Mutating a minibinder against a RecA family protein

The target was a RecA family profile 1 domain-containing protein from Otomorpha, possibly just one domain of it. Its site comprised an exposed strand edge with helices on either side.

Target sequence: MSETGAQLFARLEGRRCLKDIEPQLFPEDCGPLQGDIVELHGTEGTAKTEMLYHLIVRCILPTKHGGLEAEVMFVDTDFHFDTLRLVTILEARLAQLAAGAASEKHPKEGTEEEEGDEETVKACLRRLFVVHCSSSAQMLLSFHYLEGWFSSRPALGLLVLDSISAFYWQDRSGGGESVPRQEANLRKCAQLLDRLRRDYCIVVFATVHAVMRNYGSSEASSSTAPRPCEAPSPSSSSSSSNFRRWSTVVDFDKPYLCRAWQRLVTHRLVFSKSDILKGRRPVFSVACTTTRTRGVKRSSFCIADTGLQFL

The 64-residue starting binder: LEDYLEELLDLVKGFTVDDDGYTIKLEEVYYRIGETGYESIRLYFKITNKDTGDVYYIYFEVFI

This is the structural model for those sequences.
Amino acid sequence: MSETGAQLFARLEGRRCLKDIEPQLFPEDCGPLQGDIVELHGTEGTAKTEMLYHLIVRCILPTKHGGLEAEVMFVDTDFHFDTLRLVTILEARLAQLAAGAASEKHPKEGTEEEEGDEETVKACLRRLFVVHCSSSAQMLLSFHYLEGWFSSRPALGLLVLDSISAFYWQDRSGGGESVPRQEANLRKCAQLLDRLRRDYCIVVFATVHAVMRNYGSSEASSSTAPRPCEAPSPSSSSSSSNFRRWSTVVDFDKPYLCRAWQRLVTHRLVFSKSDILKGRRPVFSVACTTTRTRGVKRSSFCIADTGLQFL
Amino acid sequence: LEDYLEELLDLVKGFTVDDDGYTIKLEEVYYRIGETGYESIRLYFKITNKDTGDVYYIYFEVFI
């Protein structure tokens, strides 16, 4: 008997609890728990990656700076990870905290401990691990390798996958027979993630890029939305189903990837960009649904040079 | 810092997997300073498909 139940519980709970990662993103008391899977869904340019950087900074910051002091594994699948942007956000957050403290002490005499700030940034960055892969085979193999990391590092509580859909189009480019292979690959990824999140109590955040599947009929521009016209809807009694087909991009793009993935997702974040501006900055929206409550939590944010700001 | 790097290296050095069809082996470790001025180590893993001989690389980046 090498460890008491209380010691095991403290080790697992204190190091992997991400419930408070961002209260503004989730319904009250519905933040992600150990083993939860959060899907970030949206088209290109809806700020999903900026949200990931915000969340990562919240994780890797020490508790004394309002962070969760958790380790993060980031799986980068398309040359997307921007270390400079992450560090910019982290440094801006630390500078804001220092300014708050200085205002309590008569800022006129402020002195900076730049080496102390640099060491804090280094300590934060040591909590971040980045793995780079460029194919579905490499991603599957990476998940097997990550099992060693999760088993040996109890503080490693967050897996970020940007994106789980990265190779979807590459796997489909093989002609008409590619769909069954794509579903098989995605099913294997979902099965591995299901095992890893259960066995190691890992929270998973995964991005999914929505893509217009068949653009040809209706949607180059905002102009007159084409009706499903004299084309092939032979029965007007099915017009409500045609209407739903247009209005539900998710249904057309298989935004759930596969059924195995859909069954794992506990929280879904749907991102969009609004026409509204705040100052000169676009306003983005995110809506959270979760299996734990009915209703939808809606939030708005903009992207500043210093990172994401909720409105 | 030295204890952190030793622990990390022990974790990654012990990783050689001989699964059916693939081998995974740590091939290169090198130090870099990024555009941020902060230091990192890149760990390159060579993956070999034993049936085809195809070689793939994945790499990890760890900050120091």
């Amino acid at each position: 008997m090498s460890e008491t139940g209380a010691q095991l519980f403290a080790r697992l709970e204190g190091r992997r609890c991400l419930k408070d990662i961002e209260p503004q993103l989730f319904p009250e008391d519905c933040g992600p728990l150990q083993g939860d899977i959060v899907e970030l869904h949206g088209t290109e340019g809806t700020a999903k990656t900026e949200m990931l950087y915000h969340l990562i900074v919240r994780c890797i910051l020490p508790t004394k700076h309002g962070g969760l002091e958790a380790e993060v594994m980031f799986v980068d699948t398309d040359f997307h990870f921007d270390t400079l942007r992450l560090v910019t956000i982290l440094e801006a957050r630390l500078a804001q905290l220092a300014a708050g403290a200085a205002s309590e002490k008569h800022p006129k005499e402020g002195t900076e401990e730049e080496e102390g700030d640099e060491e804090t940034v280094k300590a934060c960055l040591r909590r971040l691990f980045v793995v780079h892969c460029s194919s579905s085979a490499q991603m599957l193999l990476s998940f097997h390798y990550l099992e060693g990391w999760f088993s040996s590092r109890p503080a490693l509580g967050l897996l970020v996958l940007d994106s789980i859909s990265a190779f979807y189009w590459q796997d489909r480019s093989g002609g008409g027979e590619s769909v069954p292979r794509q579903e098989a690959n995605l099913r294997k990824c979902a099965q591995l993630l299901d095992r890893l999140r259960r066995d190691y109590c890992i929270v998973v955040f995964a991005t999914v890029h929505a893509v217009m599947r068949n653009y040809g009929s209706s949607e180059a521009s905002s102009s007159t939305a084409p009706r499903p016209c004299e084309a092939p809807s032979p029965s007007s009694s099915s017009s409500s189903s045609n209407f739903r087909r247009w209005s539900t991009v998710v249904d057309f793009d298989k935004p759930y990837l596969c059924r195995a993935w859909q069954r794992l997702v506990t929280h879904r974040l749907v991102f969009s960009k609004s026409d509204i501006l705040k100052g000169r900055r676009p306003v983005f929206s995110v809506a959270c649904t979760t299996t734990r409550t009915r209703g939808v939590k809606r939030s708005s944010f903009c992207i500043a040079d210093t990172g994401l700001q909720f409105l | 810092l030295e204890d952190y790097l030793e622990e990390l290296l022990d974790l990654v050095k012990g990783f050689t997997v001989d699964d059916d069809g693939y081998t995974i082996k740590l091939e290169e470790v090198y130090y870099r300073i990024g555009e941020t001025g902060y230091e990192s180590i890149r760990l390159y893993f060579k993956i070999t498909n034993k049936d085809t001989g195809d070689v793939y690389y994945i790499y990890f980046e760890v900050f120091i």

Every structure and binding outcome here was predicted by computer, and none was measured.

The binder's fourth strand paired with the target's edge, its Y59 and E61 making backbone hydrogen bonds to target H132 and V130. On one side, the binder's helix and sheet covered target L141, Y145 and W149. On the other, binder T36, Y38 and F63 met the helices bearing target V87 and L125. Each mutant was made from the best design so far, called the parent.

The first mutant, F15N with Y56M, left predicted affinity about as it was. On the binder's helix, N15 gave up the phenylalanine's contact with target Y145. On the fourth strand, flexible M56 reached beyond target Q138 to A137 and L141, and binder Y57 gained a backbone hydrogen bond to Q138. Gains and losses may have cancelled, and the parent was kept.

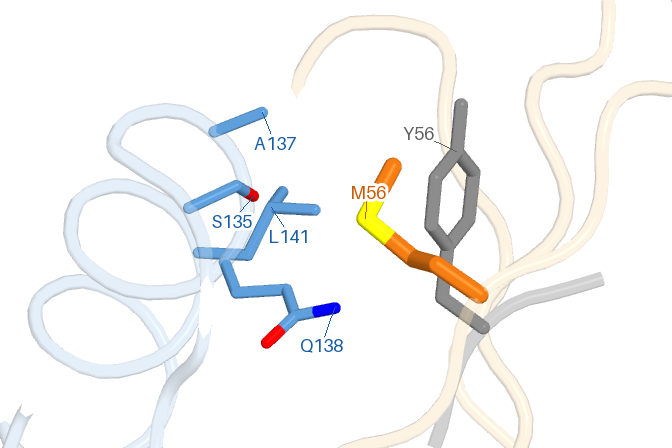
Y56M near target S135, A137, Q138 and L141, with the old side chain gray, the new one orange and target residues blue. Only one of the repeated predictions is pictured each time, with dashes for its possible hydrogen bonds; only those that persist from model to model count as bonds in the text.

There was reason to expect that Y4R, L9I and I58F made binding neither stronger nor weaker. F58 traded target Q138 for S142 and Y145. On the helix, I9 stayed off the interface, while R4 hydrogen-bonded to the backbone of target R126. Its positive charge lay near target R126 and R153, perhaps offsetting that gain. None was retained.

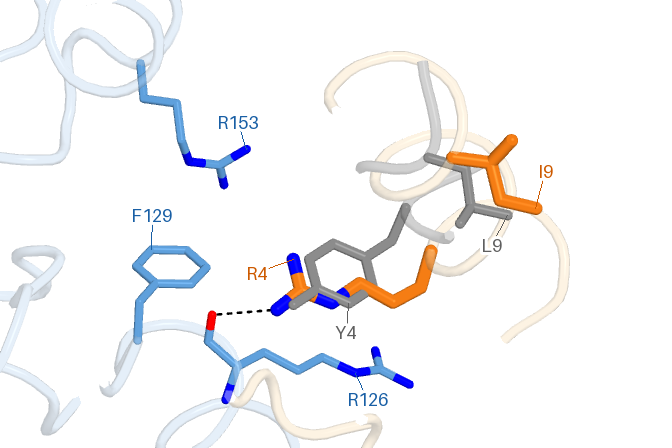
Y4R and L9I, shown with target R126, F129 and R153.

Against the parent, E35Y with F60R was predicted to give a far poorer binder and was discarded. Loop residue E35 had only grazed target L84, whereas F60 had nestled among target M73, V131, Y145, L146 and W149. The mutant could not be placed reliably, so its contacts were unknown, but burying a charge in that hydrophobic pocket was a likely cost.

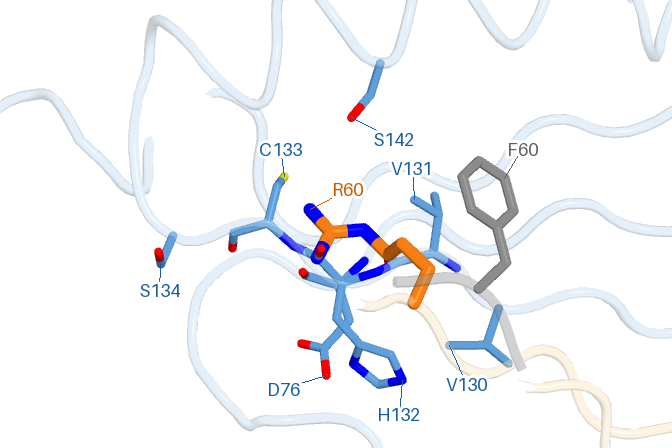
F60R laid onto the parent's pose, near target V130, V131, H132 and S142.

Modelled engagement of the target persisted about unchanged with Y56I and F60Y, so the parent stood. I56 added target L141 to its Q138 contact. The more polar Y60 held target M73, V131 and W149 but lost Y145 and L146, suggesting that the pocket did not strictly require phenylalanine.

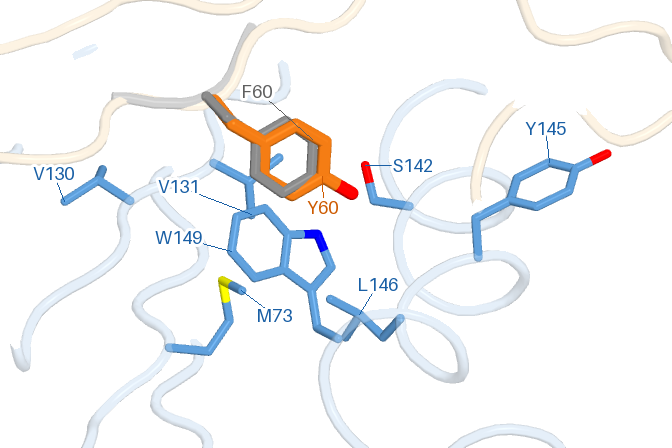
F60Y among target M73, V131, Y145, L146 and W149.

The combination L8K, E35N and F60L left predicted affinity much the same and was set aside. On the helix, K8 lost target W149 and merely brushed R153, while N35 settled against target L84. The smaller L60 kept only W149 of its pocket partners. The contacts did not explain why so much lost packing cost so little.

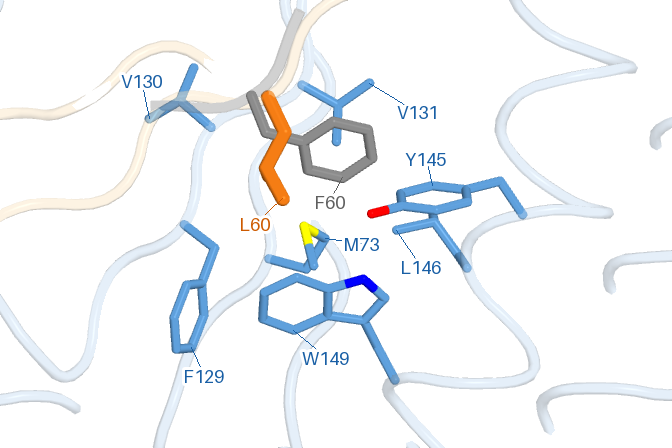
F60L with target M73, V131, Y145 and W149.

With L1E, Y22S and F45V, binding was expected to be weaker, and the parent stayed. Binder L1 had hardly reached the target, but Y22 and F45, on the second and third strands, had covered target L141 and Y145. None of the replacements made a lasting contact. The shorter sheet side chains probably left this hydrophobic surface less well covered.

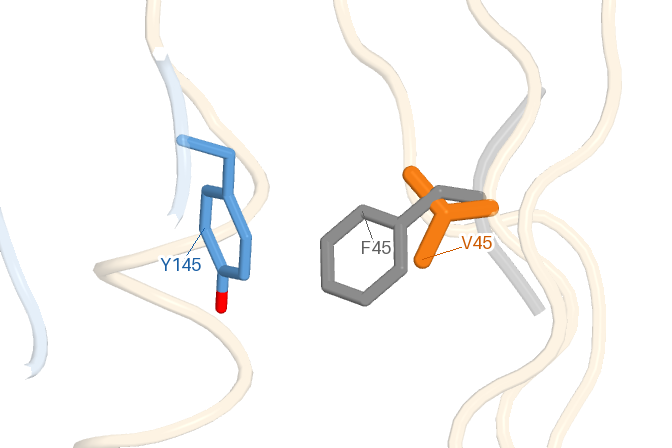
F45V opposite target Y145.

Compared with the parent, Y4W with L11Q was predicted to give an essentially unchanged binder, and neither was adopted. W4 lay against target R126, as tyrosine had. Farther along the helix, Q11 exchanged packing against target W149 for a hydrogen bond to S152, suggesting that a polar residue could serve there.

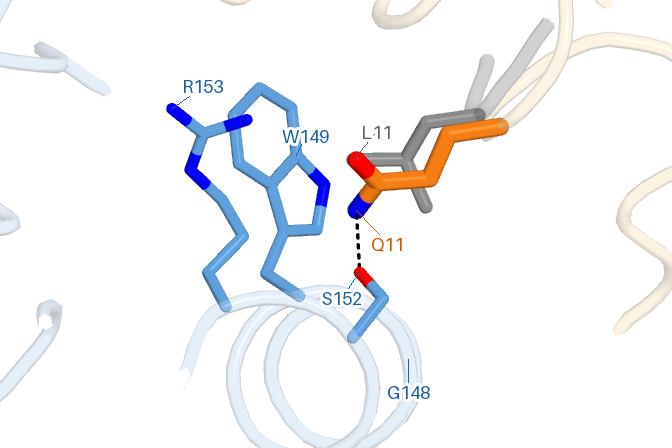
L11Q beside target W149, S152 and R153.

Computed engagement waned with Y38F and I64T, which were dropped. On the third strand, F38 still touched target V87, V121, K122 and L125, but without the hydroxyl it lost the hydrogen bond to E91 and the contact with E118. Terminal T64 gained a backbone hydrogen bond to target R126. The missing hydroxyl seemed the likelier cause, although it was not tested alone.

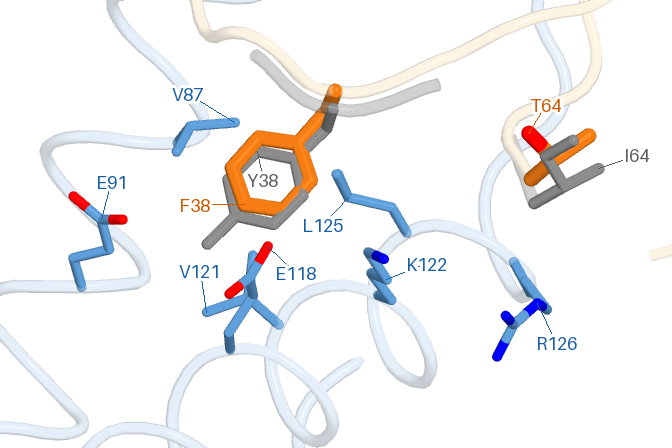
Y38F and I64T with target V87, E91, E118, K122 and R126.

Together, Y22F, I58F and F60M improved predicted affinity, and this mutant became the parent. F22 kept target L141. F58 left target Q138 for V131, S142 and Y145, while M60 held M73, V131 and W149. Binder Y57 gained a backbone hydrogen bond to Q138 as Y56 loosened from it. Since I58F had appeared earlier without net benefit, flexible methionine may have helped the neighboring ring fit, but no single mutation could be credited.

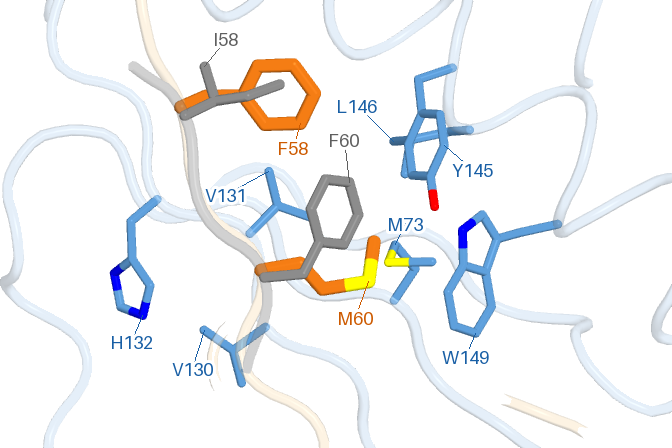
F60M and I58F against target M73, V131, Y145 and W149.

There was reason to expect weaker binding from Y38R with Y56W, and both were rejected. R38 formed salt bridges with target E91 and E118 but lost K122, while W56 reached target L141. Charge pairs near the surface compete with water and may not have repaid the loss of the tyrosine ring, though the bulky tryptophan could also have contributed.

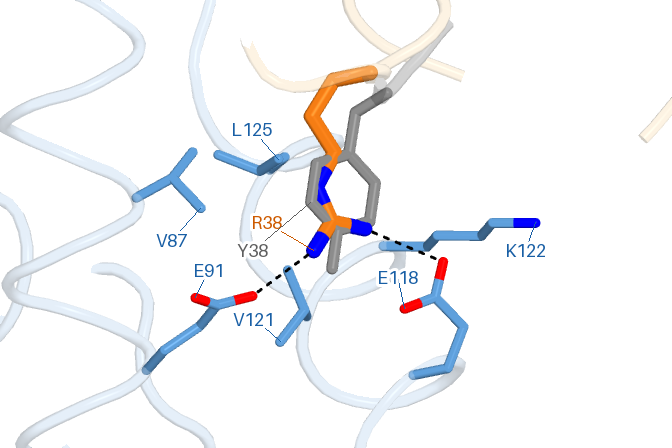
Y38R among target V87, E91, E118, K122 and L125.

Against the parent, Y4R, L11E and F15N were predicted to make a better binder, and all three helix mutations were carried forward. R4 stayed against target R126 despite their like charges. E11 replaced packing against target W149 with a hydrogen bond to S152 and a salt bridge to R153. N15 kept target Y145 and G148 and added W149, and binder V12 gained a backbone hydrogen bond to Y145. Y4R, F15N and a neutral glutamine at 11 had each appeared without net gain, so the salt bridge was a plausible contributor, although the parent had also changed.

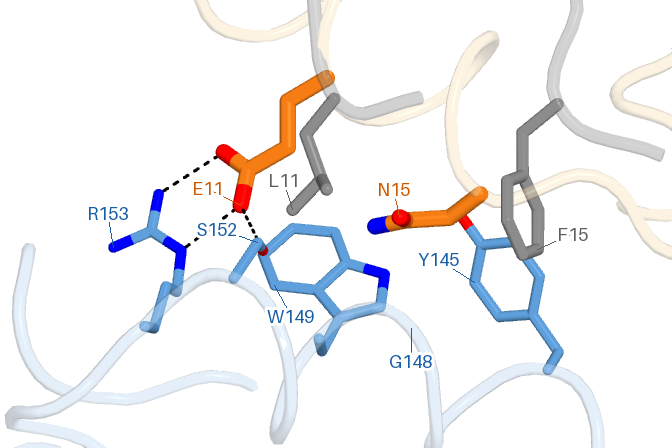
F15N and L11E along target Y145, G148, W149, S152 and R153.

Predicted engagement by the R4W, Y57I and F58S mutant declined, so the parent remained. W4 kept target R126, but I57 lost the backbone hydrogen bond to target Q138. Small, polar S58 hydrogen-bonded to target Y145 and the H132 backbone in place of the ring's packing against V131, S142 and Y145. Those bonds probably compensated poorly for the vacated space.

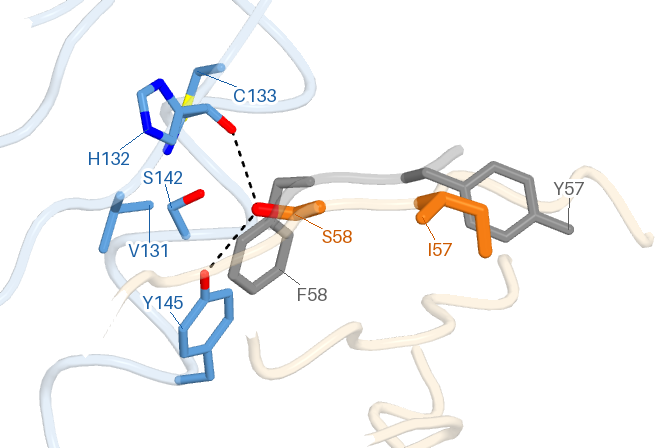
F58S and Y57I near target V131, H132, S142 and Y145.

The set N15D, V17S and F58Y greatly weakened predicted affinity and was discarded. D15 lost target Y145, G148 and W149, and S17, on the first strand, lost a faint touch on H144 and Y145. Y58 kept target V131 and S142 but not Y145. Each mutation added polarity around the same aromatic residue, which may have made water harder to shed there.

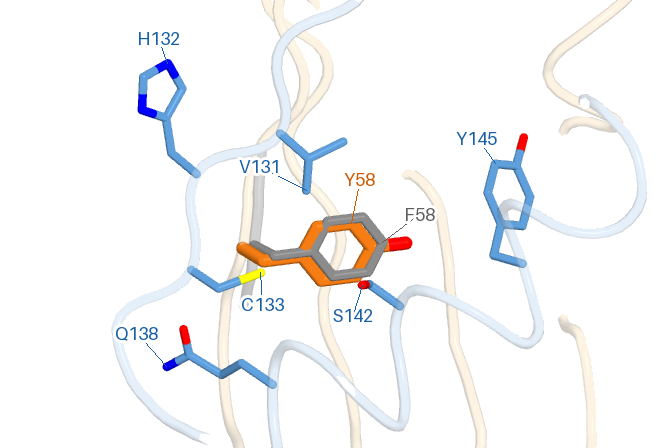
F58Y beside target V131, Q138, S142 and Y145.

For Y59E with F63Q, both on the fourth strand, the expectation was weaker binding, and neither was kept. E59 preserved the backbone pairing with target H132 but lost F79, and Q63 kept target L125 but lost T83. Strand pairing thus appeared to benefit from aromatic side chains covering the adjacent surface.

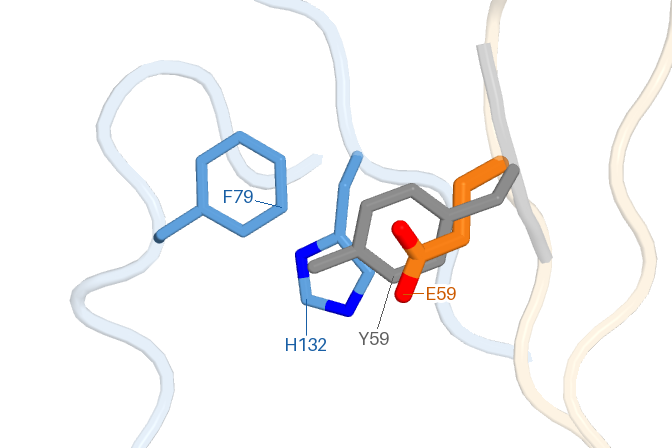
Y59E with target F79 and H132.

Relative to the parent, T16A with Y56D was predicted to give a better binder, which became the new parent. Loop position 16 only skimmed target Y145 before and after. Where Y56 had scarcely met target Q138, the short D56 packed against it and formed a hydrogen bond, a natural pairing of carboxylate and amide. Binder I24 also gained target L141. The contacts pointed toward Y56D without excluding a role for T16A.

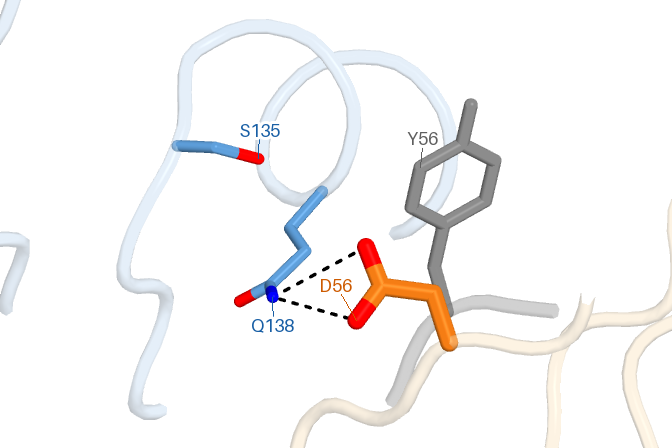
Y56D next to target S135 and Q138.

Modelled engagement held about steady with L8I, V12A and E61H, which were not retained. On the helix, I8 gained packing against target W149 while A12 lost it. H61 kept the glutamate's pairing with target V130, a bond between backbones that different side chains could support.

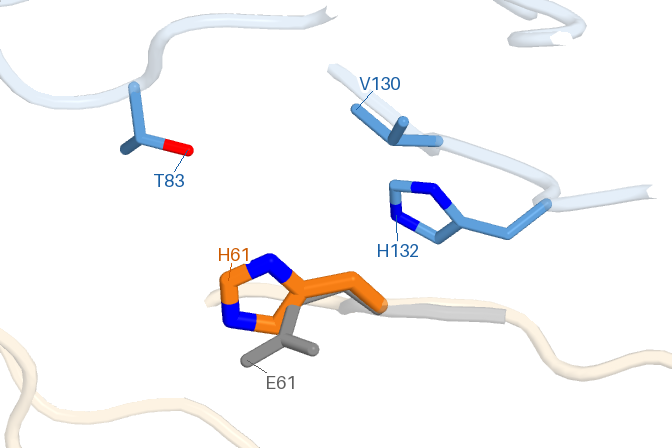
E61H near target T83, V130 and H132.

The best design overall therefore carried Y4R, L11E, F15N, T16A, Y22F, Y56D, I58F and F60M. It was predicted to bind far better than the start, with a confidently modelled interface.

Final sequence: LEDRLEELLDEVKGNAVDDDGFTIKLEEVYYRIGETGYESIRLYFKITNKDTGDVDYFYMEVFI

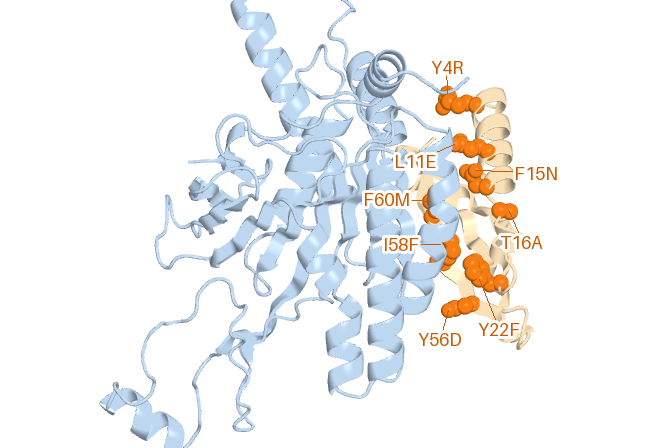
The final complex, with the target pale blue, the binder pale orange and side chains that differ from the start as orange spheres.

The predictions favored a binder strand paired with target V130 and H132 through positions 61 and 59, backed by hydrophobic side chains. These included phenylalanine at 58, an uncharged residue such as methionine at 60, and aromatics at 59 and 63. Rings at binder 22 and 45 covered target L141 and Y145, and tyrosine at 38 supplied both packing and a hydrogen bond to target E91. At the rim, they favored binder E11 facing target S152 and R153, binder D56 facing target Q138, and a neutral residue at 15.

Because mutations always came in groups, these preferences remained inferences. On that footing, the predictions argued against arginine at 60, shortened side chains at 22 and 45, replacing Y38, polar substitutes for the rings at 59 and 63, and a charge at 15 or hydroxyls at 17 and 58 around target Y145.